# Side-chain changes in a minibinder against Retrotransposon Gag-like protein 8C

The target was human Retrotransposon Gag-like protein 8C. Its site was mostly helical, combining a stretch near the N-terminus with residues much further along the chain, and presented both aliphatic and basic side chains.

Target sequence: MDGRVQLIKALLALPIRPATRRWRNPIPFPETFDGDTDRLPEFIVQTGSYMFVDENTFSSDALKVTFLITRLTGPALQWVIPYIKKESPLLNDYRGFLAEMKRVFGWEEDEDF

Starting minibinder, 94 residues: SNYLELMRKLVRIMQRYMIVRFLSPEEVEVIFEGLPGVPERRVIIPNKEFNRFVDLALEALDRFEELGGKGEEEILREFERRFIEEAKEILRAQ

A model of the two together, with the target as the first chain:
């Protein structure tokens, strides 16, 4: 049943709404990523920083990858949908998912040459 | 896309009536609140019982695709009705 089950459960588990807890994440809530290669390094730093300081919330690779997916829009969102439907192993592999994003959106520095 | 937006709306409907914490691969803590005619209740249920809610959401998503991305309002309304019924059924079995 695939990556959709995992995504729905992760969404139910993530407290992505404004914090009502006593502790608030001091890192600003990360901006979305639409696939713009120039913004990928910033996206990785923002999301990574946000998750790092809240290890209680981001306690598994699946939760980390789901959080990244919630930050995707436009072409980046369209790109990830097949991975979700096919239950890609990358949905449970944070470092692997980041590597795949880098391959698709960020590591082709000189496409025009 | 409209598909992931619908998924998020389905999750938000569920979150209106329950707070969820996955304790282990086998057990889920749920605090049900706001259900019509049901006082707030905290229960621990098997993950396979919790999956009944997820299956309702998947059915809604499948219907949305089947209808070519149309009918969102009716799909959400039907999902909410079925979710409430399912939540009450699970609570009665406790």
């Amino acid at each position: 049943m695939d990556g959709r089950v995992q995504l729905i459960k992760a969404l139910l588990a993530l407290p992505i709404r404004p914090a009502t807890r006593r502790w608030r994440n001091p890192i600003p809530f990360p901006e979305t990523f639409d696939g713009d290669t120039d913004r990928l390094p910033e996206f990785i730093v923002q999301t990574g920083s946000y998750m790092f300081v809240d290890e209680n919330t981001f306690s598994s690779d699946a939760l980390k990858v789901t959080f990244l997916i919630t930050r995707l829009t436009g072409p980046a969102l369209q790109w990830v949908i097949p991975y979700i439907k096919k239950e890609s192993p990358l949905l449970n592999d944070y470092r692997g998912f980041l590597a795949e994003m880098k391959r698709v959106f960020g590591w082709e520095e000189d496409e025009d040459f | 896309s409209n598909y992931l937006e619908l998924m998020r709306k389905l999750v938000r409907i569920m979150q209106r009536y329950m707070i969820v914490r996955f304790l282990s691969p086998e057990e889920v803590e749920v605090i049900f609140e706001g259900l019509p005619g049901v006082p707030e209740r905290r229960v621990i249920i098997p993950n396979k019982e919790f999956n009944r809610f997820v299956d309702l959401a998947l059915e809604a998503l499948d219907r949305f695709e089947e209808l070519g991305g149309k009918g969102e309002e009716e799909i959400l309304r039907e999902f909410e009705r079925r979710f409430i019924e399912e939540a009450k059924e699970i609570l009665r079995a406790q």

All structures and outcomes described here were computed by structure prediction, and no binding was measured.

In the starting design, binder helix 1 lay against target L7, I8, L11, L12 and L77, while strand 1 reached target K9, L12 and A13. Helix 2 added nonpolar contacts, hydrogen bonds to target K9, and salt bridges to target R4 and K85. Each variant was made from the best design so far and compared with it. Changes always refer to binder residues.

## M7→Y and D62→E

The first variant combined M7→Y with D62→E, and the result was predicted to be a looser binder than the starting design. Binder M7 in helix 1 had rested among target R4, L7, I8 and L11, and binder D62 in helix 2 had formed a salt bridge with target R4. The variant could not be placed reliably on the target, so its contacts were unknown. A rigid ring may have fitted poorly where flexible methionine had sat, or the longer acid may have disturbed the salt bridge. Neither change was kept.

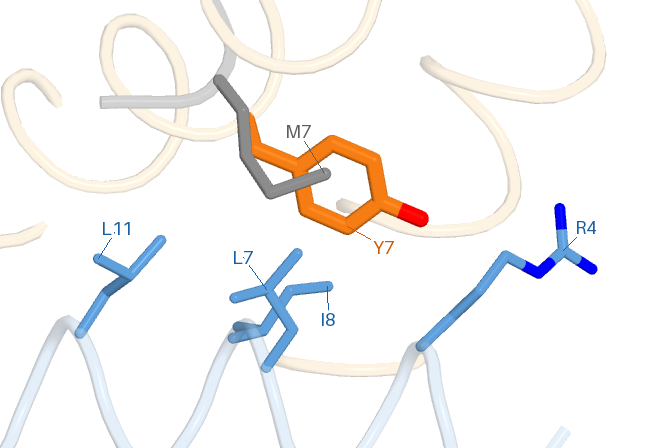
Binder M7→Y beside target R4, L7, I8 and L11, with the old side chain gray, the new one orange and target residues blue. Only one of the repeated predictions is pictured each time, with dashes for its possible hydrogen bonds; the text follows the consensus of the predictions, so the two can differ.

## R8→V and Q15→Y

As for R8→V with Q15→Y, both in helix 1, the binder ended up with worse predicted binding. Binder R8 had leaned on target T70 and hydrogen-bonded to its backbone, while binder Q15 had only grazed target L11, L12, L14 and R17. A valine side chain cannot make that hydrogen bond, but without a dependable model of the complex the cause remained open. Both changes were dropped.

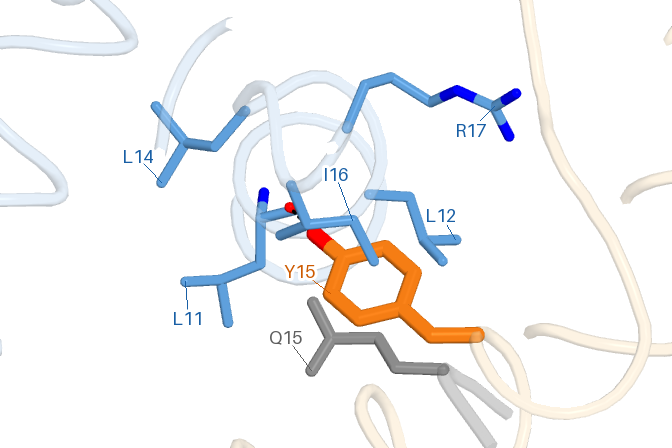
Binder Q15→Y with target L11, L12, L14, I16 and R17.

## S1→N

With S1→N, the binder was predicted to hold the target about as tightly as the best design so far. The N-terminal serine had brushed target L77 and Q78, and asparagine brushed only L77. Hydrogen bonds appeared from binder N2 to target Q78 and from binder Q15 to the backbone of target L11, without evident benefit. The starting design was retained.

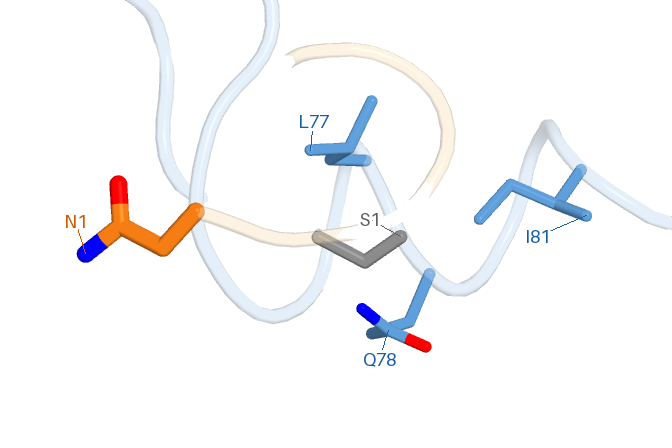
Binder S1→N with target L77, Q78 and I81.

## L4→Y and Q15→R

Following L4→Y and Q15→R in helix 1, the binder was expected to bind far more tightly. Binder L4 had contacted only target L77, whereas the larger tyrosine spanned target I69, L77, I81 and I84. Binder R15 lay against target L12 and hydrogen-bonded to the backbone of target L11, L12 and L14. Binder R8 lost its hydrogen bond to target T70 and gained contact with target L11.

The ring plausibly covered the hydrophobic patch more fully, and arginine probably suited the backbone carbonyls left exposed where the target helix ended. This variant did not separate the two effects. Both changes were carried forward.

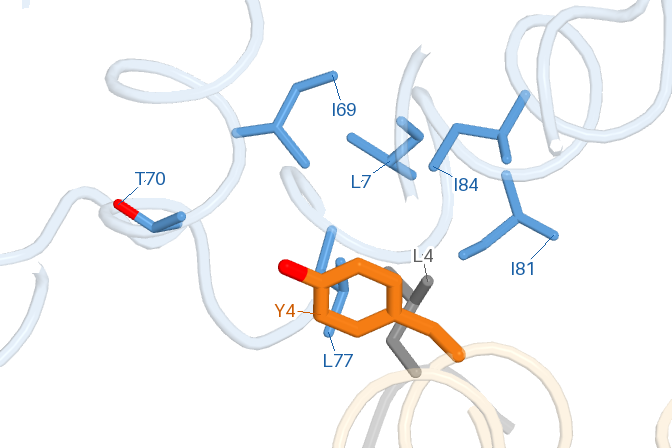
Binder L4→Y with target L7, I69, T70, L77, I81 and I84.

## S1→I and M18→I

After S1→I and M18→I, the predicted affinity was higher. Binder S1 had skimmed target L77, Q78 and I81, and binder M18 in strand 1 had touched target L12, yet neither isoleucine kept a persistent contact. Elsewhere, binder N2 gained contact with target I81, and binder Y3 with target I84. The benefit may therefore have been indirect, arising from how the start of helix 1 settled. Both changes were kept.

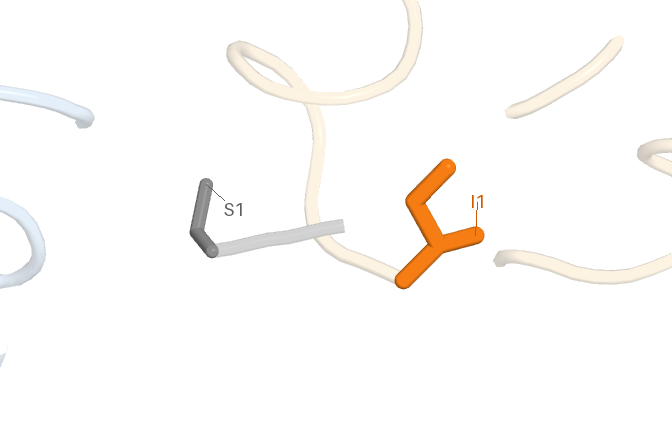
Binder S1→I, with the old binder overlaid on the new pose and no target residue near enough to draw.

## F50→Q and V54→F

The next variant paired F50→Q with V54→F in helix 2, and it was modelled to be about as tight a binder as the best design so far. Binder F50 had rested on target L12, whereas glutamine only grazed target K9. Binder F54 kept the valine's contacts with target V5, I8 and K9 and also reached L12, so one ring may have compensated for the other. The changes were not adopted.

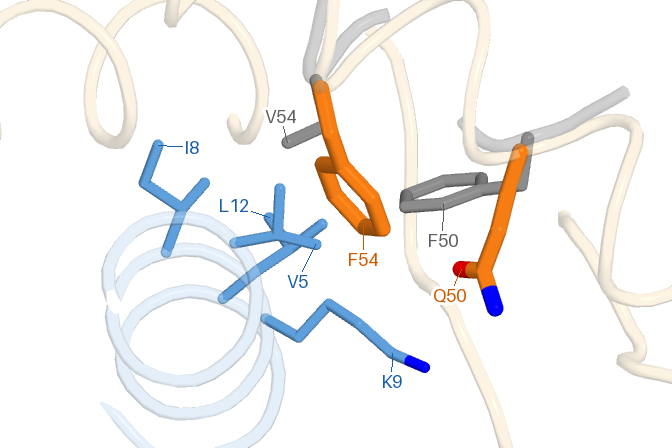
Binder V54→F and F50→Q with target V5, I8, K9 and L12.

## R8→M

As for R8→M, the binder ended up binding slightly better in the prediction. Methionine preserved the arginine's contact with target L11 and extended to target I16, although binder Y4 lost target I84. With the hydrogen bond to target T70 already gone, an uncharged, flexible side chain probably matched these nonpolar neighbours a little better. The change was carried forward.

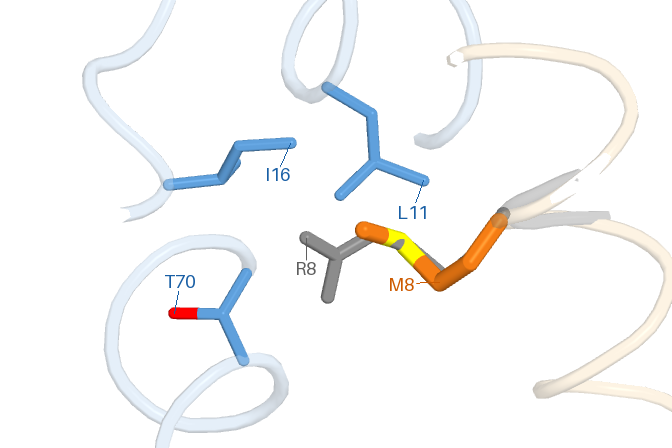
Binder R8→M with target L11, I16 and T70.

## Y4→L

With the reversion Y4→L, the binder was predicted to bind far more loosely. Leucine still met target I69 and L77 but no longer reached I81. Nearby contacts rearranged, with binder Y3 losing target I84 and binder M8 losing target L11. This lone change supported a substantial role for the tyrosine, probably through its length and broad ring. Binder Y4 was retained.

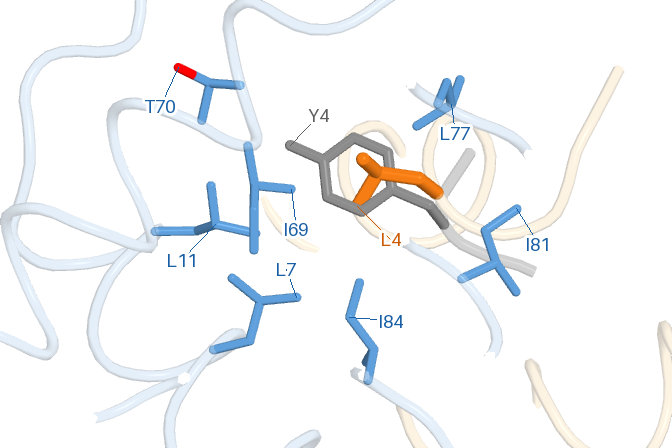
Binder Y4→L with target residues including I69, L77, I81 and I84.

## Y3→E and A57→V

Following Y3→E and A57→V, the binder was expected to bind far less tightly. Binder Y3 in helix 1 had hydrogen-bonded to target R4 and lain against target I84 and K85. Glutamate formed a salt bridge with target R4 but gave up that packing. In helix 2, valine pressed on target I8, which alanine had scarcely reached, while binder Y4 lost target I69 and I81. The charge pair may have been a poor substitute for the ring, though added bulk at position 57 could also have contributed. Both changes were discarded.

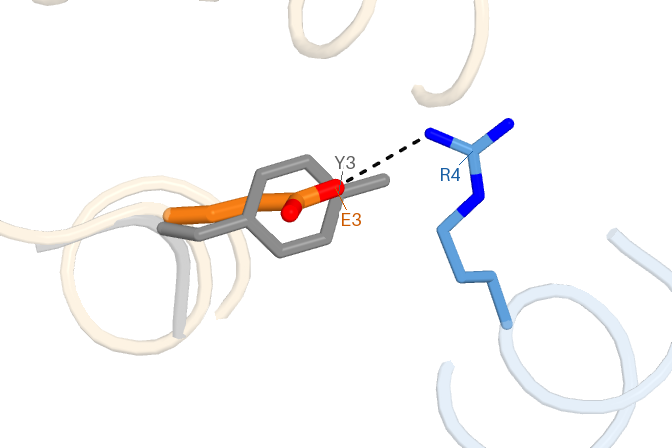
Binder Y3→E with target R4, the old binder overlaid on the new pose.

## Y4→I and E49→R

After Y4→I and E49→R, the computed affinity was far lower. Isoleucine contacted target L77, I81 and I84 but lost I69, and binder Y3 and M8 again lost target I84 and L11, respectively. Binder position 49 in helix 2 made no lasting contact as either residue. The result was consistent with a preference for tyrosine over smaller aliphatic residues at position 4, although the charge reversal could not be excluded as a cause. Neither change was kept.

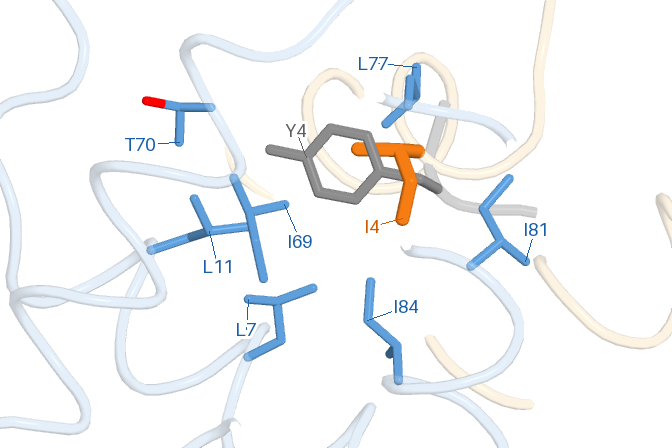
Binder Y4→I with target residues including I69, L77, I81 and I84.

## N2→F

The change evaluated next was N2→F, which gave a far looser predicted binder than the best design so far. Binder N2, in the loop before helix 1, had touched target I81, whereas phenylalanine found no stable partner. Binder I1 gained target L77 and Q78, and target I84 exchanged binder Y3 for Y4. The bulky ring may have shifted the N-terminus unfavorably. Asparagine was retained.

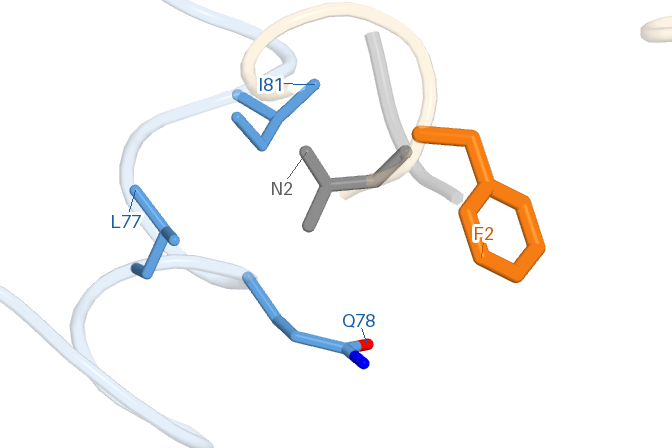
Binder N2→F with target L77, Q78 and I81.

## Y3→E and A57→Y

As for Y3→E with A57→Y, the binder ended up with far worse modelled binding. Binder E3 again paired with target R4 without packing against I84 or K85, and binder Y57 contacted target I8. Binder Y4 gained contacts, but binder M7 lost target L7, I8 and L11. Both variants carrying E3 also enlarged position 57, so the loss could not be assigned to either position. The changes were dropped.

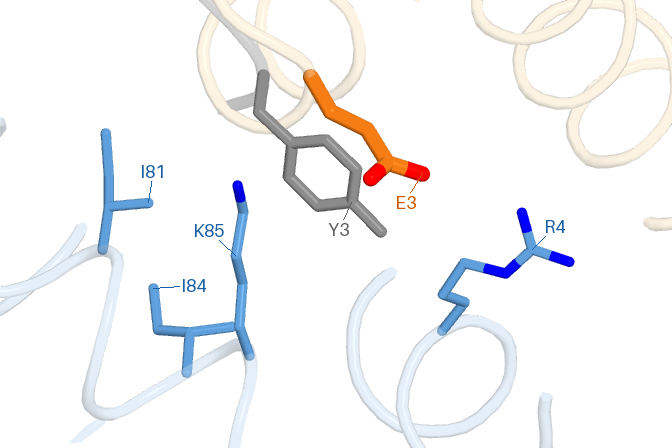
Binder Y3→E with target R4, I81, I84 and K85.

## M14→L

With M14→L in helix 1, the binder was predicted to hold the target far more loosely. Both side chains contacted target L12, so the local contacts did not explain the result. Farther away, binder N2 and Y4 lost target I81, and binder Y3 lost target I84 while gaining I81. Branched leucine may have altered how the whole helix sat. Methionine was retained.

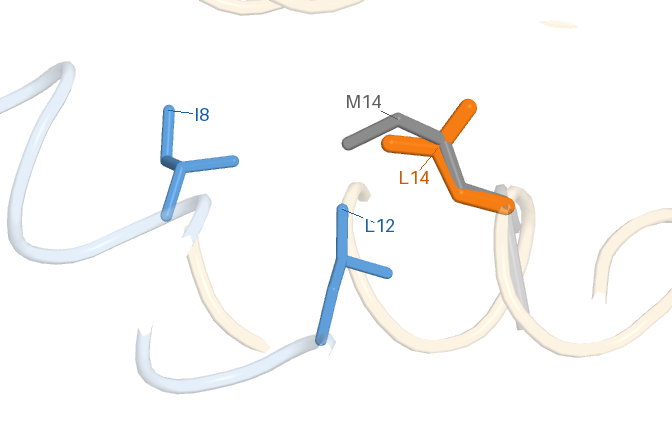
Binder M14→L with target I8 and L12.

## V11→F and E65→S

Following V11→F and E65→S, the binder was expected to bind far less tightly. Binder V11 in helix 1 had nestled against target L11 and L12, and binder E65 in helix 2 had formed a salt bridge with target K85. No trustworthy arrangement of the complex emerged. Crowding by phenylalanine and removal of the charge pair were both plausible causes, and neither change was kept.

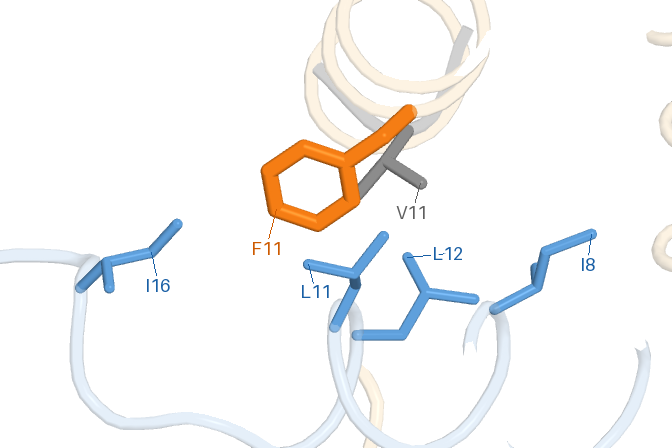
Binder V11→F with target I8, L11, L12 and I16.

## Final design

The best design overall carried S1→I, L4→Y, R8→M, Q15→R and M18→I. It was predicted to bind far better than the starting design, with a confidently modelled interface.

Final sequence: INYYELMMKLVRIMRRYIIVRFLSPEEVEVIFEGLPGVPERRVIIPNKEFNRFVDLALEALDRFEELGGKGEEEILREFERRFIEEAKEILRAQ

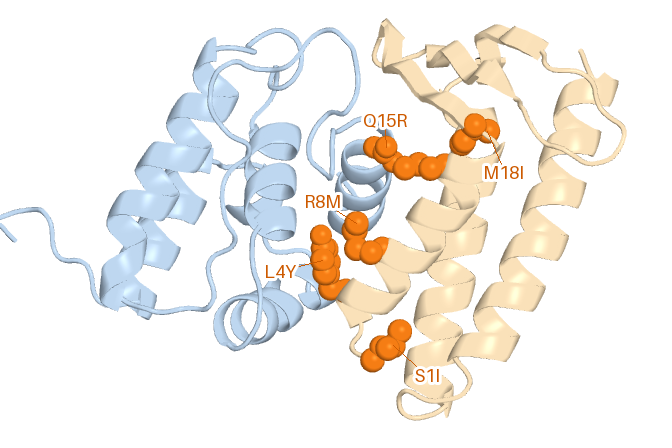
The whole final complex, with the target pale blue, the binder pale orange and side chains that differ from the start as orange spheres.

## What the target wants from a binder

The predictions favored a largely nonpolar face on binder helix 1. Tyrosine at binder position 4, covering target I69, L77 and I81, was the best-supported choice. Binder M7, M8, V11 and M14 supplied flexible or compact side chains for target L7, I8, L11, L12 and I16, and binder Y3 linked target R4 to I84 and K85. Binder F22, F50, V54 and L58 extended the hydrophobic surface.

The favored design bordered this surface with polar contacts. Binder R15 donated hydrogen bonds to the target backbone, binder N47 and N51 engaged target K9, and acidic binder D62 and E65 paired with target R4 and K85, respectively. None of these positions was changed alone.

The predictions argued against leucine at binder positions 4 and 14 and phenylalanine at position 2. Less certainly, because the changes came in pairs, they disfavored glutamate at position 3, isoleucine at 4, valine at 8, aromatic rings at 7, 11 and 15, and larger residues at 57.